# Mutating a minibinder against a DUF3224 domain protein

The binder covers a surface formed mostly by β-strands, with a loop at one edge, on a DUF3224 domain-containing protein from Undibacterium. All structures and changes in binding described here come from computation, not experiment.

Target sequence: MSLPQKIVWQFSVASWSETAFHEMPEAGKLSRASIANTFSGALDGLGTLEYLFVYPITPADDVLFSGYERIVGQVGTLQGSFVLKHEGIYSPTTGVSGSLTIVANSGTGDFSGIRGQGNIIAKAGEHGGSYTLQIENQV

Starting minibinder, 63 residues: MSDDDEYYVIAREDLDGNTTIESSGSRPNITNQSLDDFEVLEVLSEITDEDGDIWYWLKIKKK

This is the structural model for those sequences.
């Protein structure tokens, strides 16, 4: 069985540990977070994610984030792991919106050679959201 | 029937040491069962949540 061209699945945040590593009154805050995710839907599995955050001087502005997540799991009968690069924003009123890119050469097992890109979305105040990936041709 | 001996599951271990299958992918008929009824063949990943529970991605087989 081959990977579907598009997969959509849900994540739930199992753990979030965030620490500021630089602050100054005139510039705002830089933080890092270690995040654990559980996944269900088209992909079942776990994610281990590290984010870096840029908190703006102006509290109402978007928080910027970027990071890497290793996903270990299953799509249908296919099992393995791969790494996603995350990049996006957190809006205090509209939630998370970001892009996901599969890191080239990061796939293992049945995901060897996996490539693609997609999105992460979560509404403000929710403890989870959705990932969408468009999988590139794997001949 | 004999072709379905091995499963990949999400399991959770609480602070009291109780382990429960939380998701079985395409096999939801074993969700909420105790992991004690299964042989763990491989621990592929684990994550500790903020409450101290441990979440596992496992390959398992019925005893």
């Amino acid at each position: 069985m081959s990977l579907p061209q598009k997969i959509v699945w849900q994540f739930s945040v199992a753990s979030w540990s965030e620490t500021a590593f630089h602050e100054m009154p005139e510039a705002g805050k830089l933080s890092r977070a270690s995040i654990a995710n559980t996944f269900s839907g088209a992909l079942d599995g776990l994610g281990t994610l590290e984010y870096l955050f840029v908190y703006p001087i102006t509290p109402a502005d978007d928080v910027l984030f970027s990071g890497y997540e290793r996903i270990v799991g299953q799509v249908g009968t296919l099992q393995g792991s791969f790494v996603l690069k995350h990049e996006g924003i957190y809006s205090p009123t509209t939630g998370v919106s970001g892009s996901l890119t599969i890191v080239a050469n990061s796939g293992t097992g049945d995901f060897s050679g996996i490539r693609g890109q997609g999105n992460i979305i979560a509404k403000a105040g929710e403890h989870g959201g959705s990932y969408t990936l468009q999988i590139e041709n794997q001949v | 029937m004999s072709d379905d001996d091995e499963y990949y599951v999400i399991a959770r271990e609480d602070l009291d040491g109780n382990t429960t299958i939380e998701s079985s992918g395409s096999r939801p008929n074993i969700t909420n069962q105790s992991l004690d009824d299964f042989e763990v063949l491989e621990v592929l990943s684990e994550i500790t949540d903020e409450d101290g529970d441990i979440w596992y991605w496992l390959k398992i087989k019925k005893k």

In the starting model, binder Ile47 lies against target Ala36 and Leu46, while binder Trp57 spans target Asp44 to Leu46 and Val72 to Gln74. Binder Glu50 forms a main-chain hydrogen bond with target Ala14. Each round mutates the parent sequence, meaning the best design up to that point.

## Round 1: I10T + I47Y + W57Y

With I10T + I47Y + W57Y, the modelled interface deteriorates, and the starting design remains the parent. The variant has no reliable placement on the target. Originally, binder Ile10 in strand 1 rests on target Gly45, while binder Ile47 in strand 3 and Trp57 in strand 4 share target Leu46. Each replacement brings a hydroxyl into a largely nonpolar contact, but their effects cannot be separated.

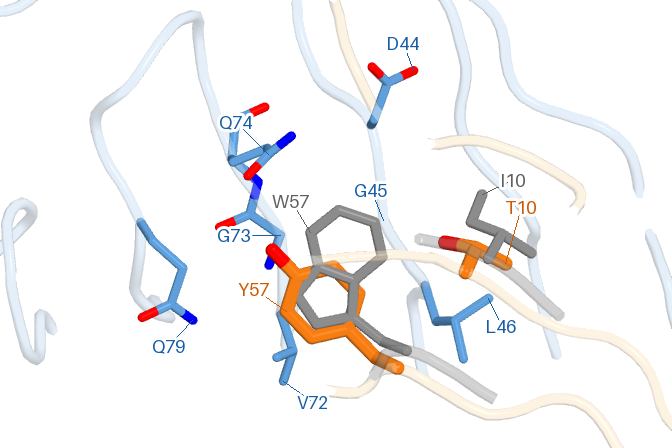
W57Y and I10T near target Gly45, Leu46 and Val72, with old side chains in gray, new ones in orange and target residues in blue. These views use one predicted model apiece and draw its polar contacts as dashes; the text counts only contacts that most of the models share.

## Round 2: S23Q + W57F

S23Q + W57F is superior by the score and becomes the parent sequence. In binder strand 2, Ser23 only grazes target Asp44, whereas the longer Gln23 hydrogen-bonds to it and to the backbone of target Phe39. Binder Phe57 keeps most of the tryptophan's contacts, trading target Asp44 for Gln79, and binder Thr48 gains a backbone hydrogen bond to target Ser15. Either mutation could be responsible.

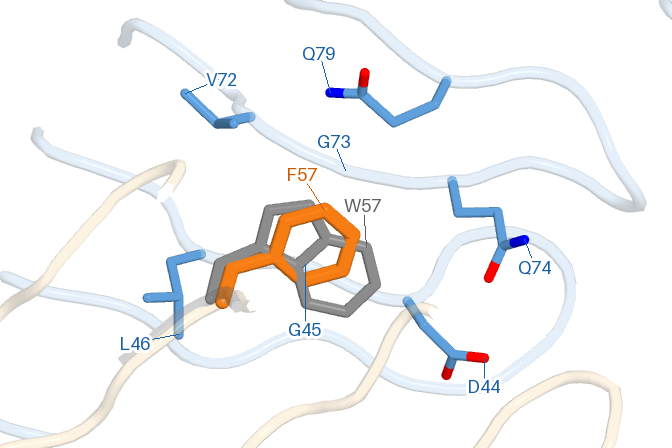
W57F beside target Gly45, Leu46, Val72, Gln74 and Gln79.

## Round 3: G25N + E50A

The loop mutations G25N + E50A give an inferior modelled interface and are discarded. Binder Asn25 hydrogen-bonds to target Asp44, which glycine scarcely reached. Binder Ala50 retains the main-chain bond to target Ala14 but loses the glutamate's contact with target Ser15 and its bond to the Trp16 backbone. That loss may outweigh the gain.

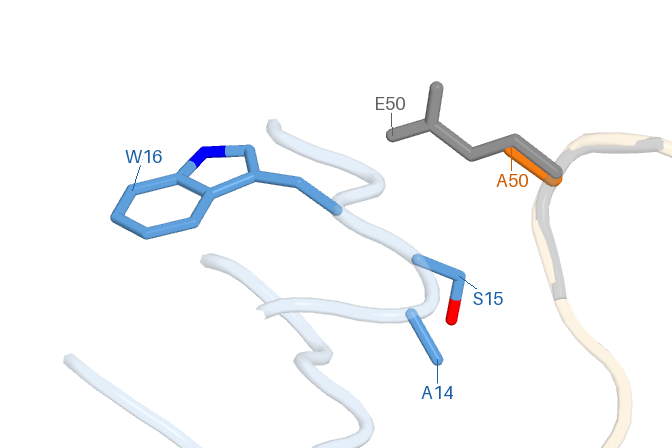
E50A next to target Ala14, Ser15 and Trp16.

## Round 4: I10T + N29D + I47F

After I10T + N29D + I47F, the modelled interface improves, and all three are carried forward. Binder Phe47 extends the isoleucine's contacts with target Ala36 and Leu46 to include Ala14, Asn37 and Thr38, plausibly because a flat ring can lie across these short side chains. Binder Thr10 withdraws somewhat from target Asp44 and Gly45, and binder loop residue 29 makes no lasting contact in either form. Binder Gln23 loses its bond to target Asp44. Phe47 is the likeliest contributor, though it is not tested alone.

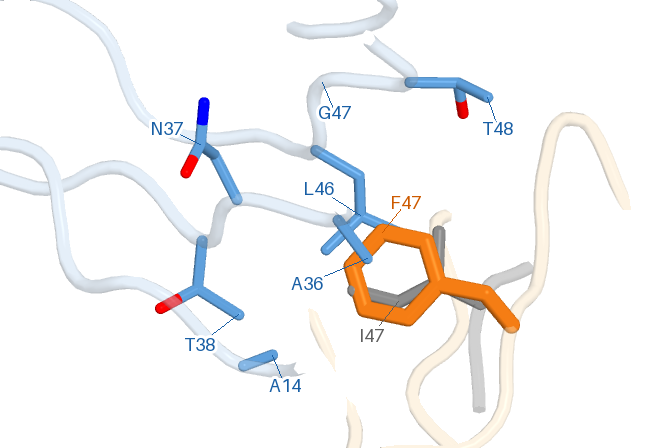
I47F among target Ala14, Ala36, Asn37, Thr38 and Leu46.

## Round 5: L44V + E46M

L44V + E46M, both in binder strand 3, is far inferior by the score, so the parent stands. The variant cannot be placed with confidence. In the parent, binder Leu44 just brushes target Val72 and Gln79, and binder Glu46 brushes target Leu46. Such marginal contacts do not explain so large a loss.

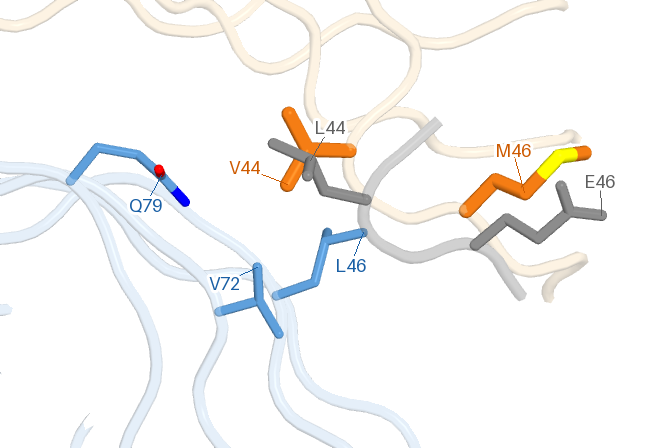
L44V and E46M near target Leu46, Val72 and Gln79.

## Round 6: Y8I + F57M

Under Y8I + F57M, the modelled interface deteriorates, and neither is kept. Binder Ile8 in strand 1 preserves the tyrosine's contact with target Gln79 and adds packing and a backbone bond to Gln74. Binder Met57 still covers target Gly45, Leu46, Val72 and Gly73 but gives up Gln74 and Gln79. A flexible chain may fill this site less well than a ring.

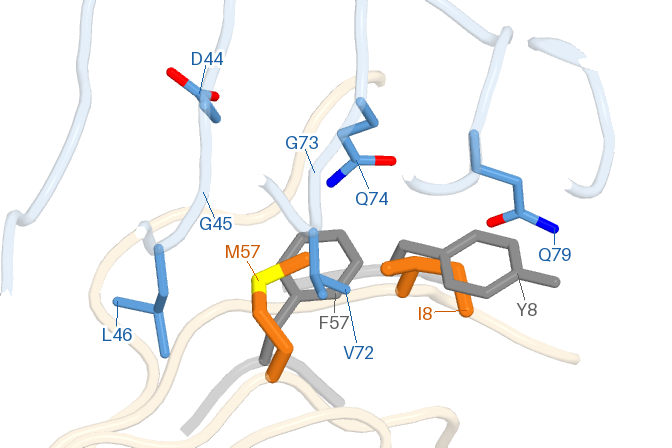
F57M and Y8I with target Leu46, Val72, Gln74 and Gln79.

## Round 7: S24G + S26A

S24G + S26A improves the modelled interface and supplies the new parent sequence. Both remove hydroxyls from a binder loop. Gly24 abandons the serine's faint contacts with target Asp44 and Gln74, and Ala26 only skims target Thr77, on which serine rested. Binder Gln23 regains its bond to target Asp44, while the binder Gly25 backbone loses one. The loop may settle more favorably, but the contacts offer no clear explanation.

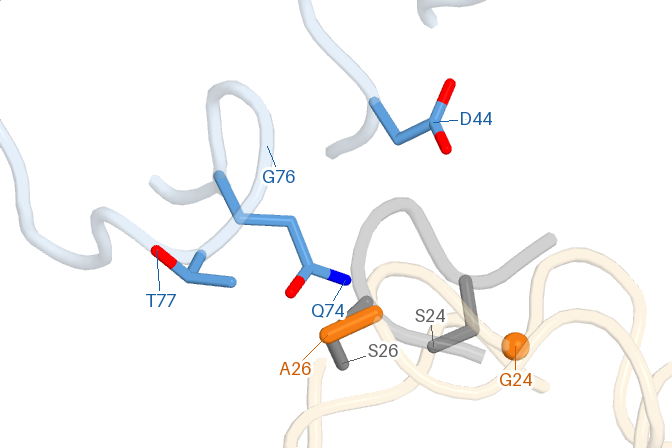
S26A and S24G near target Asp44, Gln74, Gly76 and Thr77.

## Round 8: L44P + W55R

L44P + W55R leaves the modelled interface about level with the parent, which is retained. Binder Pro44 is as peripheral as the leucine was. In binder strand 4, Arg55 keeps the tryptophan's contact with target Thr38, perhaps through its aliphatic stem, but loses Leu46. The bond from binder Gln23 to target Asp44 also disappears, with no evident net cost.

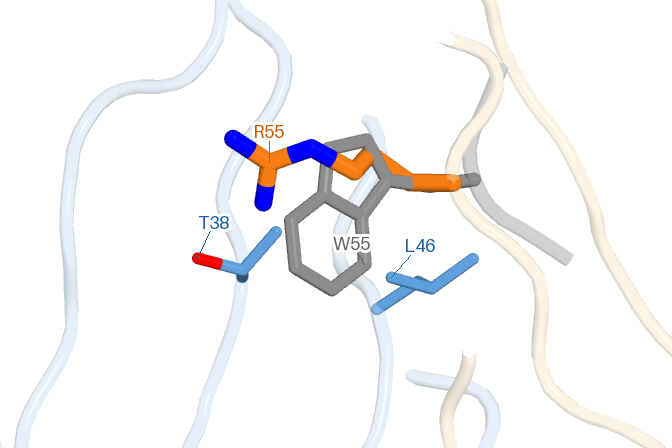
W55R beside target Thr38 and Leu46.

## Round 9: F47W + D49W

With F47W + D49W, the modelled interface deteriorates sharply, and the pair is dropped. No dependable binding geometry emerges. Binder Phe47 and Asp49, on the same face of strand 3, both touch target Ala14 in the parent, so two bulky indoles may crowd that spot.

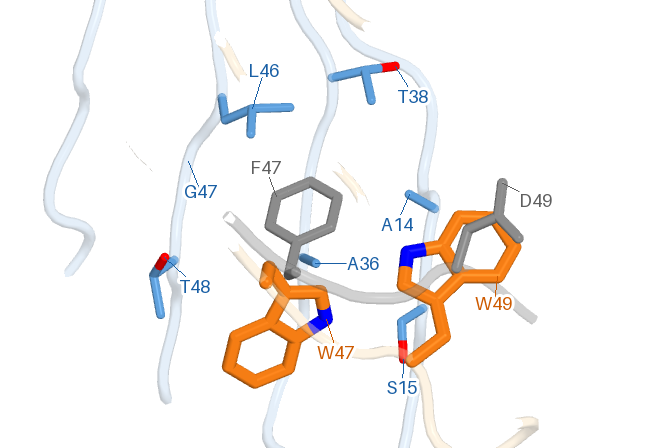
F47W and D49W by target Ala14, Ala36, Thr38 and Leu46.

## Round 10: E50D + F57Y

E50D + F57Y is roughly equivalent by the score and does not replace the parent. Binder Asp50 preserves the glutamate's contacts and adds a bond to target Ser15. Binder Tyr57 keeps most of the ring's packing and hydrogen-bonds to target Gln74 and the Gly73 backbone. However, binder Phe47 loses target Asn37 and Thr38, and binder Tyr8 loses a backbone bond to target Gln74. Gains and losses may cancel.

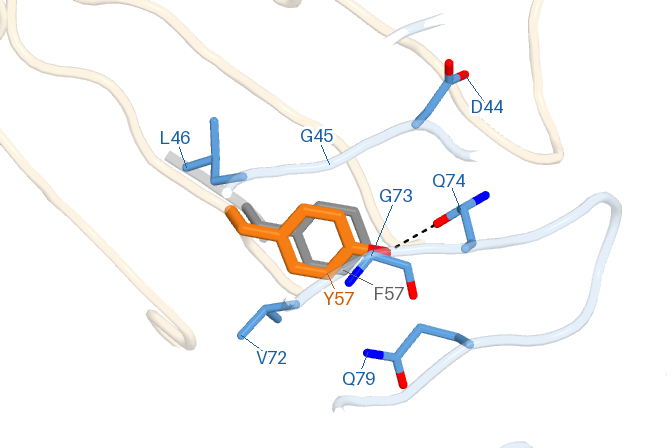
F57Y among target Gly45, Leu46, Gly73 and Gln74.

## Round 11: T10I + D49E

T10I + D49E proves far inferior by the score and is set aside. Binder Ile10 sits more firmly than threonine on target Gly45 and Leu46, and binder Glu49 contacts target Ala14 as aspartate did. Elsewhere, binder Gln23 leaves target Asp44, and binder Tyr8 loses its backbone bond to target Gln74. The larger side chains may shift the binder, although these changes hardly account for the size of the decline.

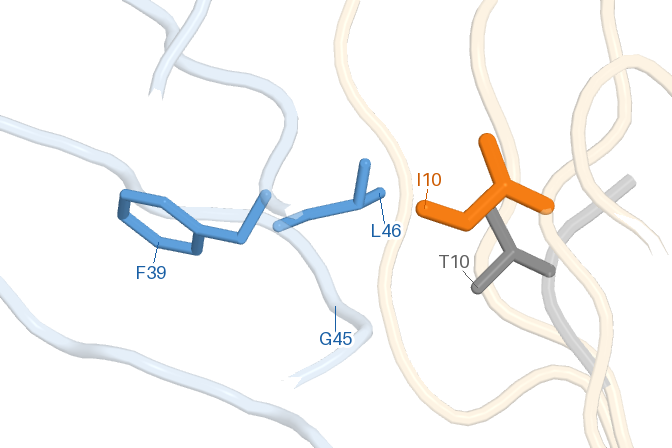
T10I near target Phe39, Gly45 and Leu46.

## Round 12: F47R + D49L

For F47R + D49L, the modelled interface is greatly inferior, and the parent is unchanged. The binder's position becomes uncertain. Binder Arg47 would put a charge where phenylalanine covers target Ala14, Ala36 and Leu46, which is probably costly. Binder Leu49 also replaces the small acid beside target Ala14 and may share the blame.

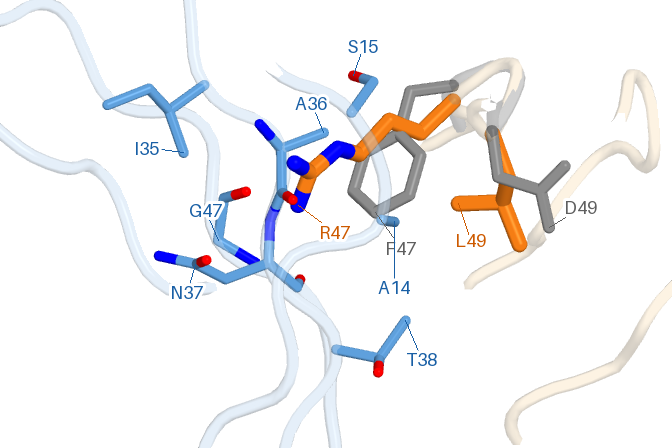
F47R and D49L, laid onto the parent's pose, near target Ala14, Ala36 and Thr38.

## Round 13: Q23S + T48V

Q23S + T48V makes little difference to the modelled interface and is not adopted. Binder Ser23 hydrogen-bonds to target Asp44 but lacks the glutamine's bond to the target Phe39 backbone. Binder Val48, like threonine, only grazes target Ser15. The Phe39 bond therefore seems dispensable, hinting that W57F mattered more in round 2.

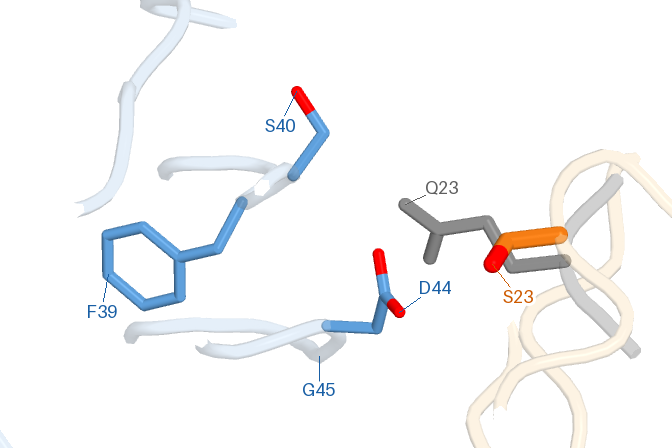
Q23S with target Phe39, Ser40, Asp44 and Gly45.

## Round 14: Y56L + F57P

Following Y56L + F57P, the modelled interface deteriorates severely, so the parent stays. The model finds no convincing arrangement. Binder Tyr56 has little contact beyond a light touch on target Leu46, but Phe57 is central. Proline removes that ring and a backbone NH, and may disrupt binder strand 4 itself.

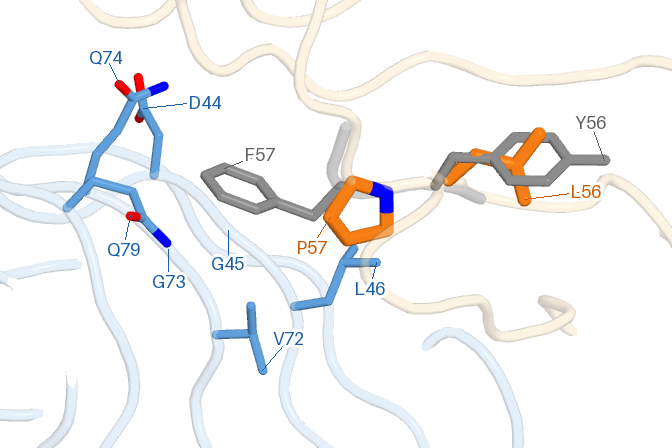
F57P and Y56L, overlaid on the parent's pose, by target Gly45, Leu46 and Val72.

## Round 15: L44F + E50R + F57D

L44F + E50R + F57D is much inferior by the score and is rejected. The complex is again poorly defined. Binder Asp57 would place a carboxylate against nonpolar target Leu46 and Val72, near acidic Asp44. Binder Arg50 reverses the charge beside target Ser15 and Trp16, and binder Phe44 adds bulk at the rim. Any of these could contribute.

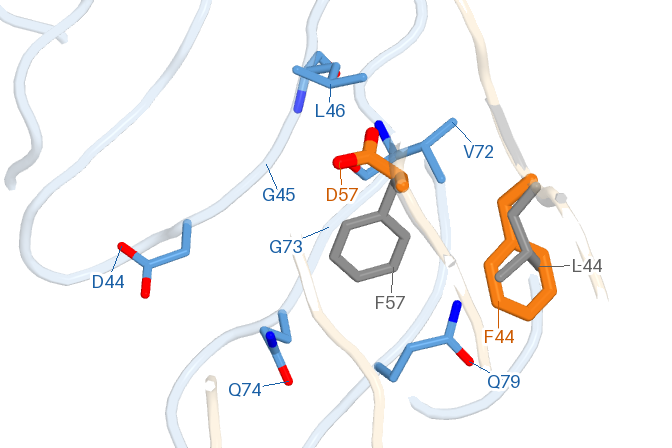
F57D and L44F, superposed on the parent's pose, near target Asp44, Leu46, Val72 and Gln79.

## Round 16: F47Y + F57Y

F47Y + F57Y causes the modelled interface to deteriorate greatly, and both phenylalanines are retained. The variant has no trustworthy placement. The two binder rings share target Leu46 in the parent, and each now carries a hydroxyl. Since Tyr57 is tolerated in round 10, the likelier problem is Tyr47 or the pairing, which also occurs in round 1.

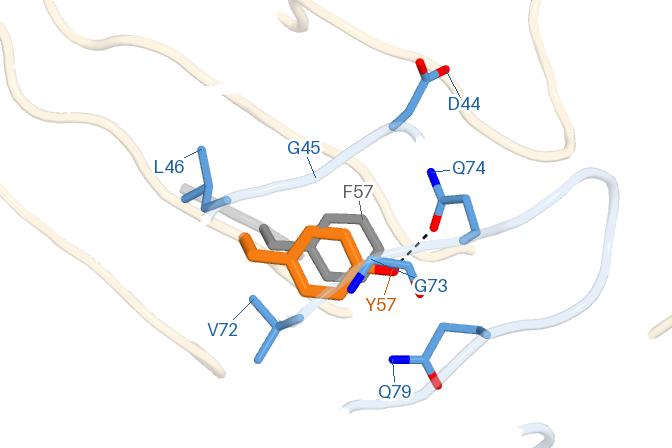
F57Y near target Gly45, Leu46, Val72 and Gly73.

## Round 17: F47Y + E50S

The F47Y + E50S variant is inferior by the score and goes no further. Binder Tyr47 still covers target Ala14, Ala36 and Leu46, but exchanges packing on Asn37 and Thr38 for hydrogen bonds to their backbone. These may not repay the cost of removing water from the hydroxyl. Binder Ser50 keeps target Ala14 and Ser15 yet loses the Trp16 bond, as alanine does in round 3.

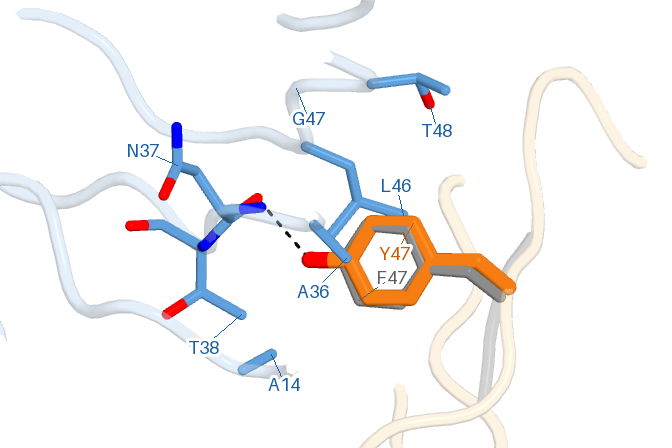
F47Y with target Ala14, Ala36, Asn37, Thr38 and Leu46.

## Round 18: Q23S + F57W

On reverting two positions with Q23S + F57W, the modelled interface deteriorates markedly, and the parent is kept. Binder Trp57 misses target Leu46 and Gln79, both reached by phenylalanine. Binder Ser23 scarcely meets target Asp44, and binder Tyr8 loses its backbone bond to target Gln74. Because Ser23 is tolerated in round 13, a poorer fit of the larger ring is the more probable cause.

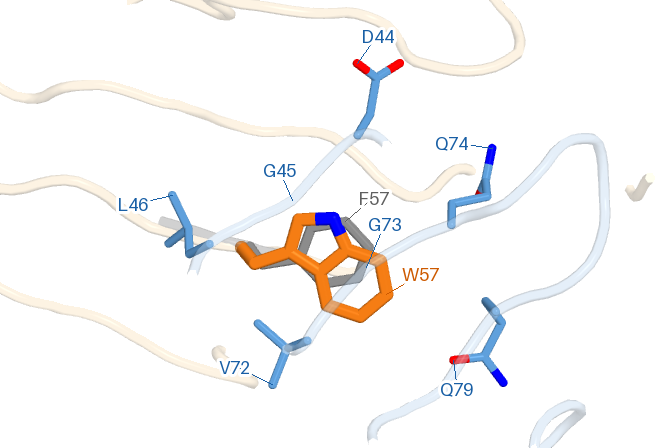
F57W among target Gly45, Leu46, Val72, Gln74 and Gln79.

## Round 19: G25T + W55Y

G25T + W55Y yields a far inferior modelled interface and is not carried forward. Binder Tyr55 retains the tryptophan's contacts with target Thr38 and Leu46. Binder Thr25 forms side-chain and backbone bonds to target Asp44, while binder Gln23 loses its hold there and binder Tyr8 loses its bond to target Gln74. As in round 3, bonding to target Asp44 from this position brings no net gain, perhaps because the loop needs glycine's flexibility.

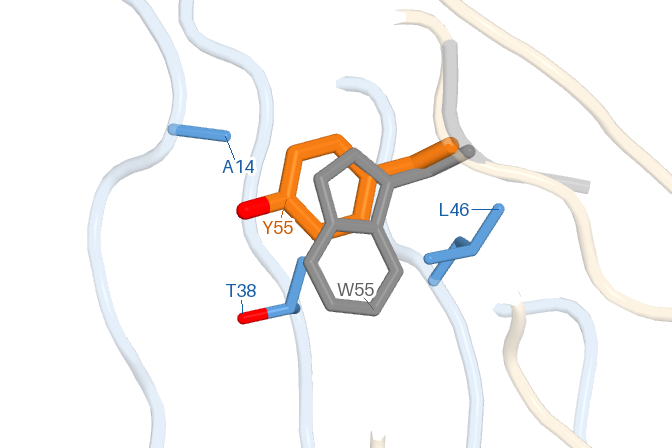
W55Y beside target Ala14, Thr38 and Leu46.

## The final design

The best design is the parent established in round 7, carrying I10T + S23Q + S24G + S26A + N29D + I47F + W57F. It is far superior to the starting design by the score, and its interface is predicted with confidence.

Final sequence: MSDDDEYYVTAREDLDGNTTIEQGGARPDITNQSLDDFEVLEVLSEFTDEDGDIWYFLKIKKK

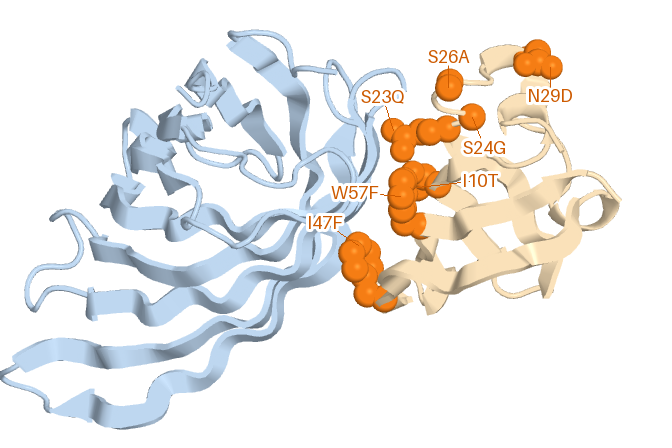
The whole final complex, with the target in pale blue, the binder in pale orange and side chains that differ from the start as orange spheres.

## What the predictions favor

The predictions favor two phenylalanines flanking target Leu46. Binder Phe47 covers target Ala14 and Ala36 to Thr38, while binder Phe57 covers target Gly45, Val72 to Gln74, and Gln79. At binder position 57, tyrosine is tolerated alongside Asp50. Variants with Trp, Met, Pro or Asp there, or with Tyr, Trp or Arg at position 47, all fare worse, although each carries other mutations.

Around this core, the models favor an acidic residue at binder position 50 that reaches the target Trp16 backbone, and a polar residue at binder position 23 that bonds to target Asp44. Binder Tyr8 adds a backbone bond to target Gln74, and binder position 55 can contact target Thr38 with tryptophan or arginine. Small residues appear to suit binder positions 10 and 24 to 26.

The changes to avoid are added bulk or charge at the two phenylalanine sites, tyrosine at both together, and probably any replacement of binder Asp49 or Gly25. Extra hydrogen bonds do not reliably raise predicted affinity, particularly when they displace close packing.